A phenylalanine set in a loop is the landmark of this site on the DUF4625 domain-containing protein from Fluviicola. Beside it lie strands bearing proline, valine and histidine, and loops with polar and acidic side chains. The starting binder was a 65-residue minibinder with two helices. All structures and binding outcomes here were computed, and none was measured in an experiment.

Target sequence: MRTFFITTILVSSLSFTACKKEKKTEEESEHEHTTALITITSPNENDTIQGDFVVTGSITGTDNLHGYQITVTNTLNDSIVYQNEVHDHLADFTINQAVAQPYTTFTPLKLEVVVALDHDGNKENKVVHFVVH

Starting binder: QQQLQLSDEEFQQYQQLLQQMEQRRRRRRQQQGQQQREEDREFDQFYFDTKRIFDDVEEQRRRQQ

Modelled complex:
Amino acid sequence: MRTFFITTILVSSLSFTACKKEKKTEEESEHEHTTALITITSPNENDTIQGDFVVTGSITGTDNLHGYQITVTNTLNDSIVYQNEVHDHLADFTINQAVAQPYTTFTPLKLEVVVALDHDGNKENKVVHFVVH
Amino acid sequence: QQQLQLSDEEFQQYQQLLQQMEQRRRRRRQQQGQQQREEDREFDQFYFDTKRIFDDVEEQRRRQQ
């Protein structure tokens, strides 16, 4: 038999740059610039951590935010140790994420938190570098 | 207090970490014809900070002998 799978292709590639510059000057330039404060309380920059760890912190927006992504990467080879996304429209998020890591040797990791500020693709990020073993 | 305490084996492993990070820096510079990217800048800072921590540990170990 056949499996007819309708591939729903969301063609969001209609990125037209031309007619845009004029429209968004009025309202956007007023106070449409949502910002966020990303605070990571653990791990701290240049920590050395044995075993698994917990990412703790908070995100506070000036308005509702559109979610965030956490990524932990091995910086020697760019492999992803952990990644997760939160898709909520909230002004505040609490980060308390347990992360398991498989390394038995000292390994340099990078934590990156990327916040979606709005639905126009504006983002803010925070990076922390640390070592595990 | 915030001093990293390492066994003899862990000290050697931390030294291997520094060697691996340095090798990564050298590979990146060769691949890109020496052009510096933001990620390479961030990694360079991480490497130098890690090396500073190692040098402090090494000095402490010498003083305790």
């Amino acid at each position: 038999m056949r499996t007819f799978f309708i591939t729903t292709i969301l063609v969001s590639s209609l990125s037209f740059t031309a007619c845009k510059k004029e429209k968004k000057t009025e309202e956007e330039s007023e106070h449409e610039h949502t910002t966020a404060l990303i605070t990571i309380t653990s791990p701290n920059e240049n920590d050395t951590i044995q075993g698994d760890f917990v990412v703790t912190g908070s995100i506070t927006g000036t308005d509702n935010l559109h979610g965030y992504q956490i990524t932990v990467t091995n910086t020697l080879n760019d492999s992803i140790v952990y990644q997760n996304e939160v898709h909520d429209h909230l002004a505040d998020f609490t980060i308390n994420q347990a992360v398991a890591q498989p390394y038995t040797t000292f390994t340099p990791l990078k934590l990156e938190v990327v916040v979606a500020l709005d639905h126009d693709g504006n983002k803010e990020n925070k990076v922390v570098h640390f070592v595990v073993h | 207090q915030q001093q990293l305490q390492l066994s003899d084996e862990e000290f050697q492993q931390y030294q291997q970490l520094l060697q691996q990070m340095e090798q990564r820096r050298r590979r990146r510079r060769q691949q890109q014809g020496q052009q510096q990217r933001e990620e390479d800048r961030e990694f360079d800072q991480f490497y130098f900070d890690t090396k500073r921590i190692f040098d402090d540990v090494e000095e402490q170990r010498r003083r305790q002998q």

In the starting model, the binder's L6, E10, Q13, Y14 and L17 gathered around that phenylalanine, the target's F106. Farther along helix 1, the binder's R24 and R28 made polar contacts with the target's T75 and D78, while helix 2 laid F46 across the strands. Each round tested substitutions in the incumbent, the best design so far.

## Round 1: E42Q+F46H

In helix 2, the binder's E42 only grazed the target's H129, while F46 packed against the target's P108, H129, F130 and V131. The variant was a poorer predicted binder than the incumbent. Q42 settled against H129, and H46 kept three partners but lost V131. A smaller, more polar ring may have covered this patch less well, though the two substitutions could not be judged separately.

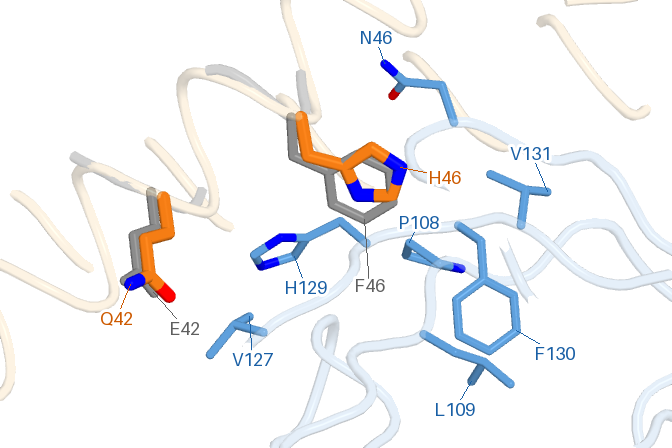
F46H and E42Q near the target's P108, H129, F130 and V131, with old side chains gray, new ones orange and target residues blue. Throughout, dashed lines are the polar contacts of just the one model drawn; the text goes by what most predictions agree on, which may be fewer bonds.

## Round 2: L4F+F46T

The binder's L4, in the N-terminal loop, rested on the target's T48, and F46 covered the strand patch. This pair gave a far poorer predicted binder, with no reliable placement on the target. Threonine probably could not span what an aromatic ring had covered, and the bulkier F4 may also have fitted badly.

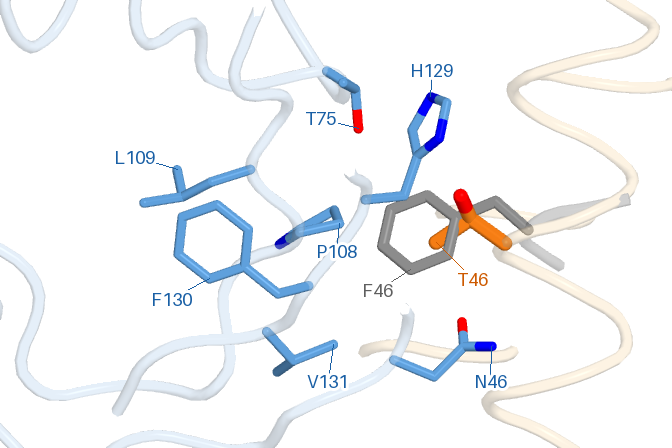
F46T beside the target's P108, H129, F130 and V131.

## Round 3: L17K+I53L

L17, in the binder's helix 1, touched the target's F106, T107, P108 and V131, whereas I53 in helix 2 just brushed the target's N46. The result was a much poorer predicted binder that could not be positioned with confidence. Lysine was the likelier cause, since burying a charge among nonpolar side chains is costly.

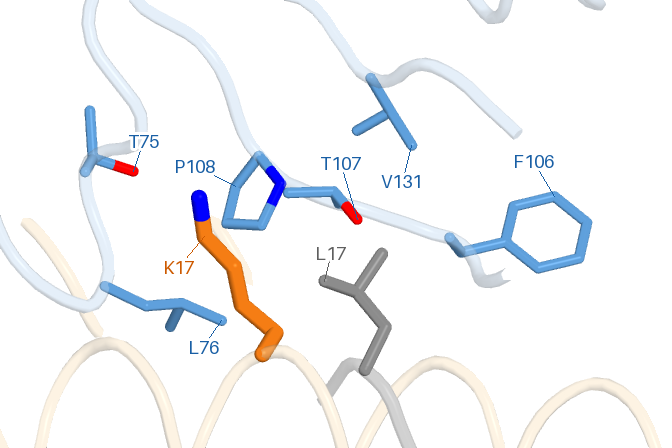
L17K, laid onto the earlier design's pose, with the target's F106, T107, P108 and V131.

## Round 4: Q3P+Q13E

The binder's Q3, in the N-terminal loop, had no lasting target contact, and Q13 in helix 1 packed on the target's F106. Together the substitutions made a better predicted binder, which became the incumbent. E13 still lay against F106, and P3 stayed clear of the target. Elsewhere, the binder's D49 came close to the target's like-charged E45. These contacts did not explain the gain, though proline might have stiffened the loop.

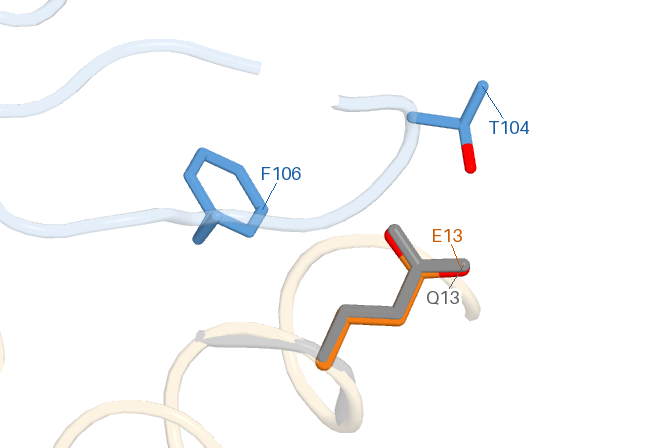
Q13E beside the target's T104 and F106.

## Round 5: E9Q+F46H

E9, in the binder's helix 1, made no consistent target contact, while F46 held its four strand partners. A poorer predicted binder resulted. Q9 remained off the interface, and H46 again missed the target's V131. The binder's E42 gained packing on the target's H129, and R28 regained its salt bridge to the target's D78, but these were evidently not enough.

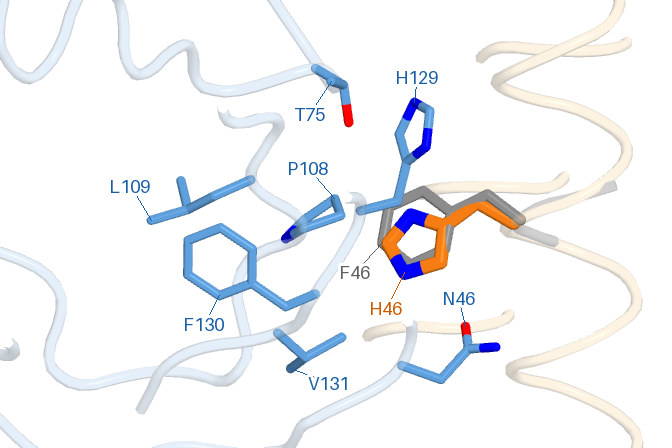
F46H with the target's P108, H129, F130 and V131.

## Round 6: E13F+D49R

The binder's E13 packed on the target's F106. D49, in helix 2, packed against and hydrogen-bonded to the target's N46, close to the target's E45. The variant was a far poorer predicted binder, although its contacts looked attractive. F13 stayed on F106, R49 kept its hold on N46 and formed a salt bridge with E45, and the binder's F46 and T50 also reached N46. Nothing in those contacts accounted for the drop.

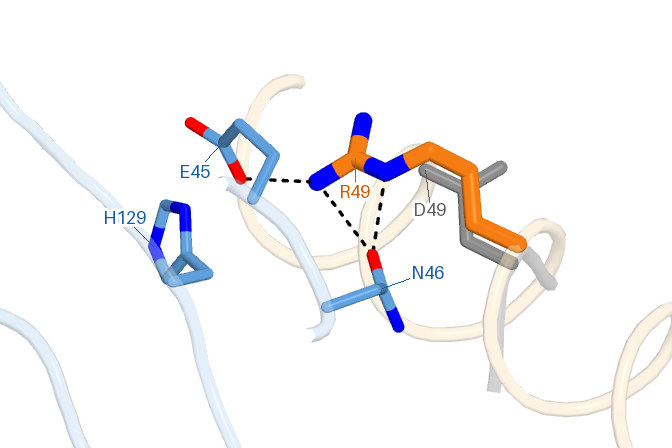
D49R near the target's E45, N46 and H129.

## Round 7: E10D+L17N

Both E10 and L17 in the binder's helix 1 touched the target's F106, and L17 extended to P108 and V131. Replacing them produced a much poorer predicted binder with no dependable pose. Asparagine, like lysine before it, probably suited the nonpolar patch badly. Both new residues also favor helices less than those they replaced.

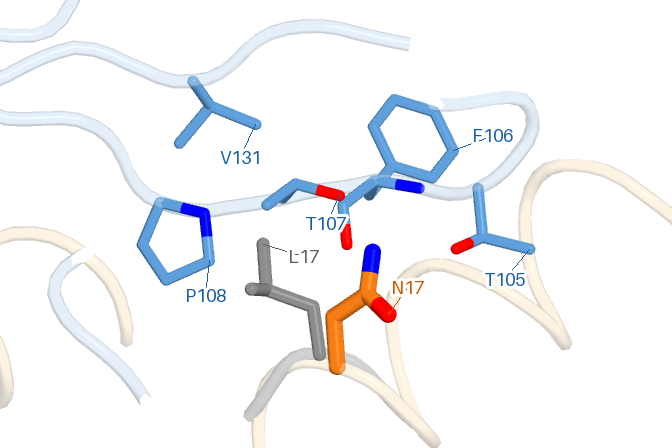
L17N, laid onto the earlier design's pose, near the target's F106, P108 and V131.

## Round 8: M21I+F46S

The binder's M21 in helix 1 and F46 in helix 2 both leaned on the target's P108, with F46 also covering the neighboring strand. This design was a far poorer predicted binder, and its position was uncertain. Serine, like threonine, was probably too small to replace a ring, and branched isoleucine may have lacked methionine's flexible reach.

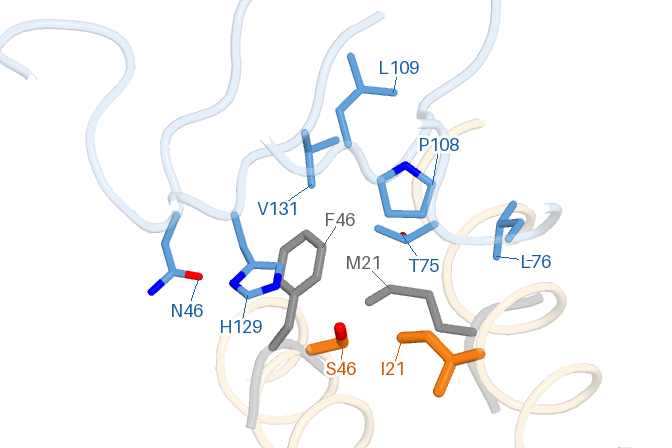
F46S and M21I, laid onto the earlier design's pose, around the target's L76, P108, H129 and V131.

## Round 9: R27Q+Q60R

R27, in the binder's helix 1, skimmed the target's L76, and Q60 in helix 2 had no regular partner on the target. The changes yielded a poorer predicted binder. Neither new residue held a target contact. The binder's R24 gained packing on L76, a hydrogen bond to its backbone and a salt bridge with the target's D78, leaving the decline unexplained.

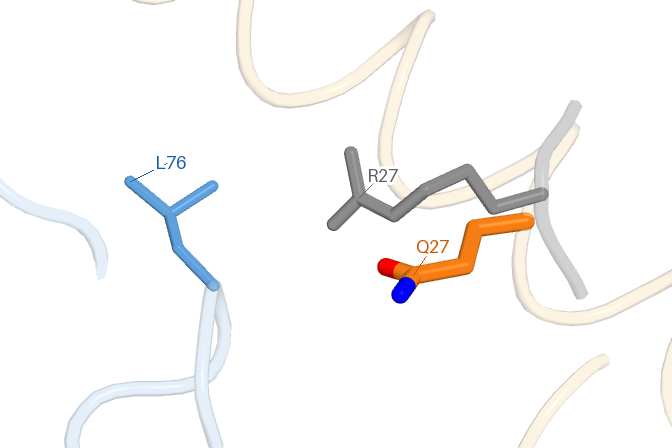
R27Q next to the target's L76.

## Round 10: E13N+F46Y

The binder's E13 sat against the target's F106, and F46 against the strands around H129. The outcome was a far poorer predicted binder without a trustworthy pose. Tyrosine's hydroxyl may have found no room, or asparagine may have weakened helix 1. Keeping an aromatic ring at binder position 46 was no guarantee.

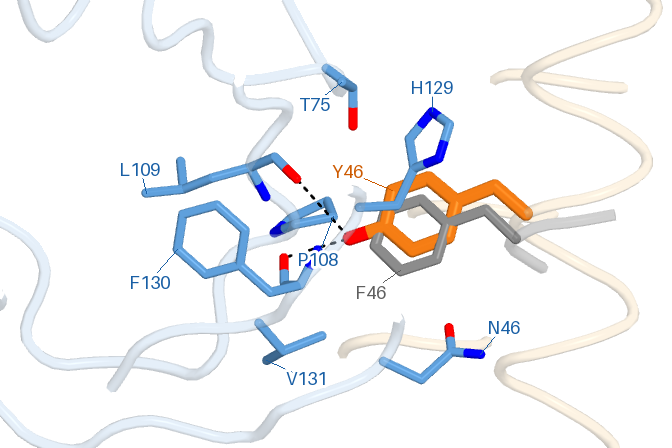
F46Y among the target's P108, H129, F130 and V131.

## Round 11: L6M+R24K

L6, in the binder's N-terminal loop, packed on the target's F106, and R24 hydrogen-bonded to the backbone of the target's T75. These chemically mild substitutions gave a much poorer predicted binder. M6 stayed on F106, while K24 kept the hydrogen bond, packed on T75 and L76, and paired with D78. The binder's L17 lost the target's T107, a small change that hardly explained so large a fall.

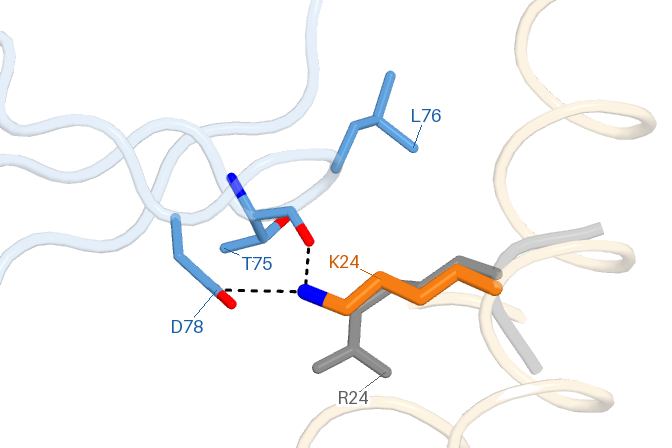
R24K with the target's T75, L76 and D78.

## Round 12: R27Q+Q32R

In the binder's helix 1, R27 made glancing contact with the target's L76, and Q32 had no steady partner on the target. The pair made a far poorer predicted binder. Neither replacement engaged the target. The binder's R24 gained the same contacts as in round 9, and L17 again lost the target's T107. The cause remained unclear.

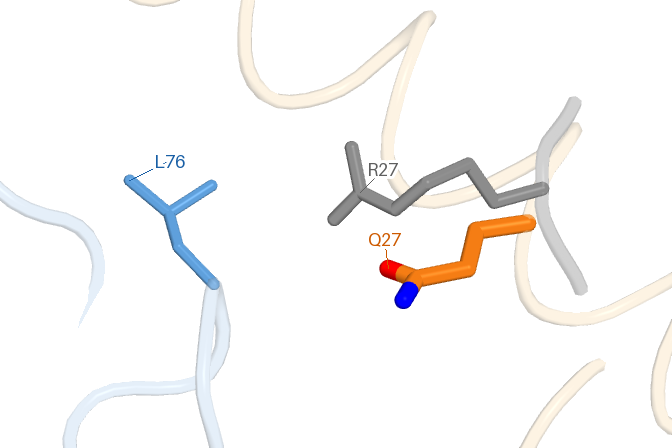
R27Q beside the target's L76.

## Round 13: L4V+E13Y

The binder's L4 lay on the target's T48, and E13 on the target's F106. With both replaced, the design was a much poorer predicted binder and had no convincing placement. Valine may have been too short for T48. This was also the second aromatic residue at binder position 13 to accompany a steep loss, suggesting that F106 did not need another ring there.

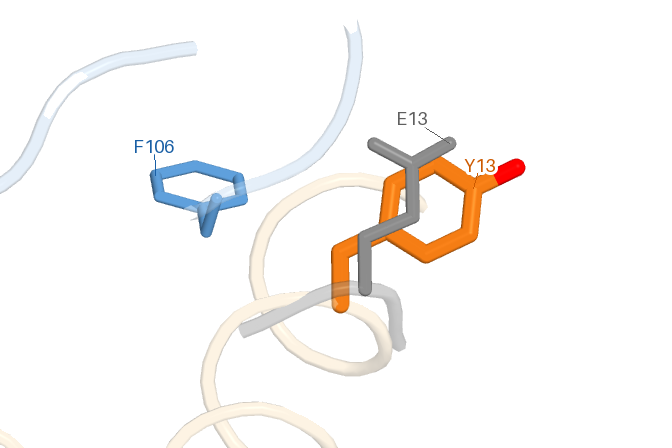
E13Y against the target's F106.

## Round 14: L6P+I53T

L6 touched the target's F106 from the binder's loop, while I53 lightly met the target's N46. Again the variant was a far poorer predicted binder, and no clear pose emerged. Proline may have bent the loop away from F106, and threonine may have offered less support to helix 2.

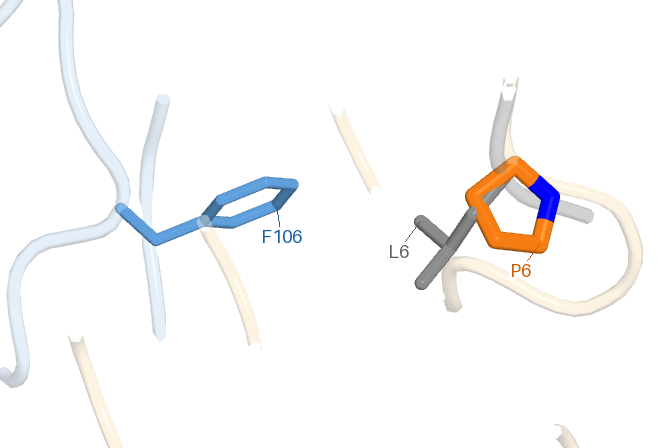
L6P, laid onto the earlier design's pose, near the target's F106.

## Round 15: Q32H+F46H

The binder's Q32 had no persistent target contact, and F46 packed on the target's P108, H129, F130 and V131. This combination was a better predicted binder and took over as incumbent. H32 stayed off the interface, and H46 kept all but V131. The binder's R24 gained the target's L76 and D78, and E42 packed on H129.

F46H had given up V131 in rounds 1 and 5 too, so that loss alone could not have decided the outcome. The histidine ring apparently covered enough of the patch, with the result depending on the accompanying substitutions.

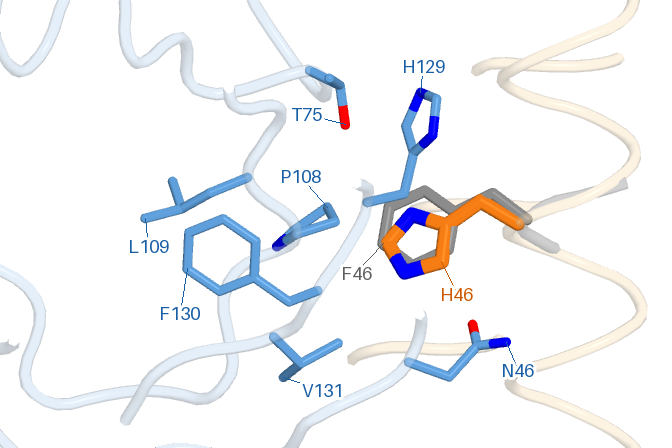
F46H facing the target's P108, H129, F130 and V131.

## Round 16: E42K+I53L

By now the binder's E42 packed on the target's H129, and I53 on the target's N46. Changing both gave a far poorer predicted binder that could not be placed reliably. Lysine at 42 might have been repelled by the target's nearby K110. However, I53L had also featured in round 3's loss and could have contributed to both.

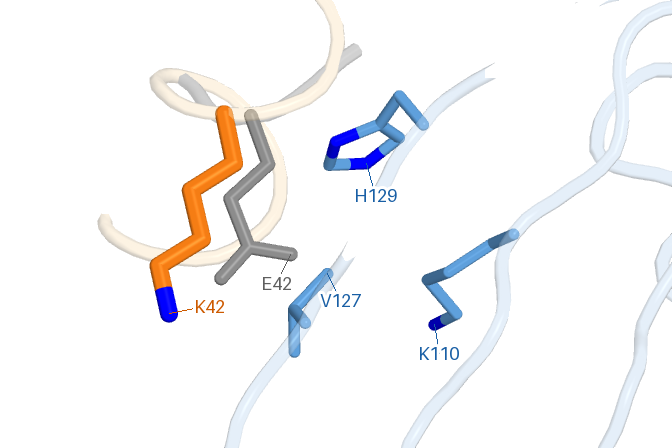
E42K near the target's K110, V127 and H129.

## Round 17: R27Q+D55Q

The binder's R27 barely reached the target's L76, and D55 in helix 2 had no stable target contact. A better predicted binder emerged and became the incumbent. Neither glutamine held on to the target, and the binder's L6 lost its packing on F106, so the contacts offered no explanation. Glutamine favors helices more than aspartate does, which may have helped at 55. R27Q had appeared in two poorer designs, but with other partners and before round 15's changes.

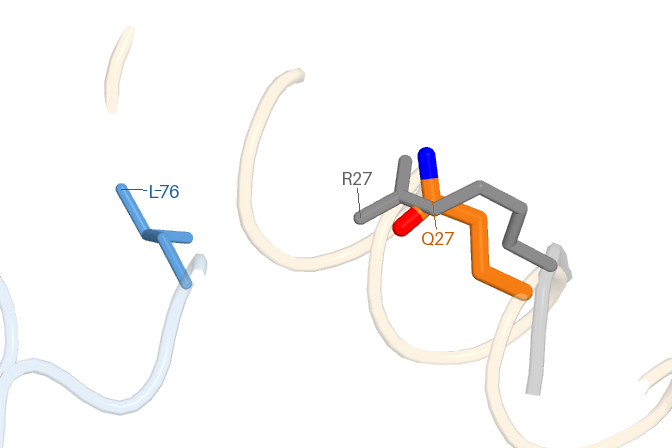
R27Q alongside the target's L76.

## Round 18: E9Q+Q34G

Neither the binder's E9 in helix 1 nor Q34 in the loop between the helices had a steady target contact. The variant was about as good a predicted binder as the incumbent, which was retained. Both new residues also stayed off the interface, probably explaining the tolerance.

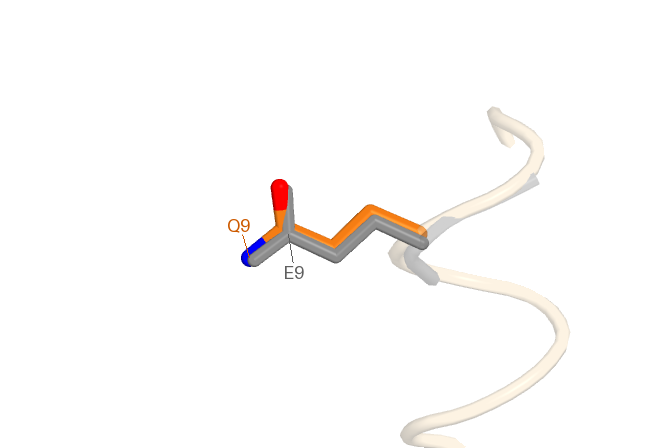
E9Q, with no target residue close enough to be drawn.

## Round 19: E10M+M21A

The binder's E10 packed on the target's F106, and M21 on the target's P108. This variant was a much poorer predicted binder, with no well-defined pose. Alanine probably left a gap over P108, although the loss of glutamate at 10 could also have mattered.

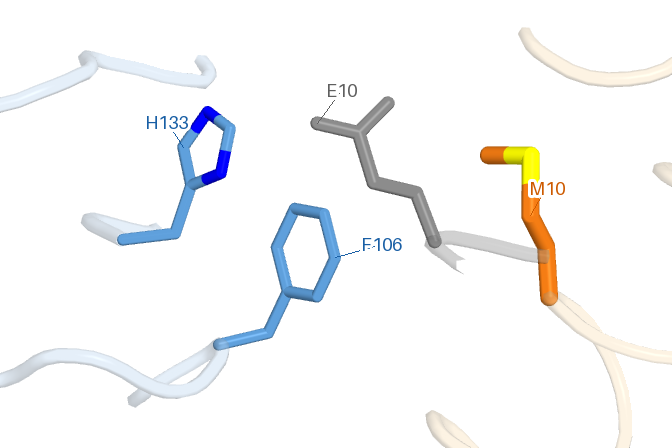
E10M, laid onto the earlier design's pose, near the target's F106 and H133.

## What the target wants

The best design came from round 17 and carried Q3P+Q13E+R27Q+Q32H+F46H+D55Q. It was a far better predicted binder than the start, with a confidently modelled interface.

Final binder: QQPLQLSDEEFQEYQQLLQQMEQRRRQRRQQHGQQQREEDREFDQHYFDTKRIFQDVEEQRRRQQ

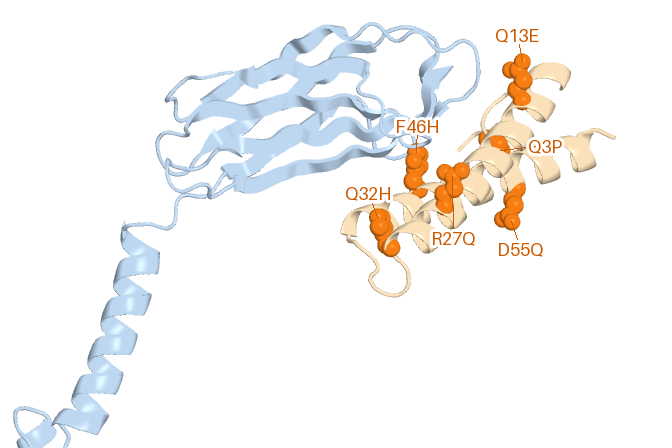
The final complex, with the target pale blue, the binder pale orange and side chains that differ from the start as orange spheres.

The predictions favor a nonpolar center, with the binder's L17 on the target's F106, P108 and V131, and a long, flexible M21 on P108. Around F106 they favor the binder's E10, E13 and Y14. Binder position 46 appears to need a compact ring, phenylalanine or in the right setting histidine, over the target's P108, H129 and F130.

On one flank, the final model placed the binder's Q20, R24, R28 and F43 against the target's T75 to D78 loop, with both arginines pairing with D78. Elsewhere, the binder's L4 met the target's T48, E42 met H129, and D49 and I53 met N46.

The predictions argue against polar or charged residues at binder position 17, small residues or tyrosine at 46, shorter ones at 21, aromatics at 13 and lysine at 42. These warnings are inferences, since every substitution was tested with a partner. Added salt bridges did not reliably improve predicted binding, and every improving round included a change at a position with no steady target contact, so the whole binder deserves attention.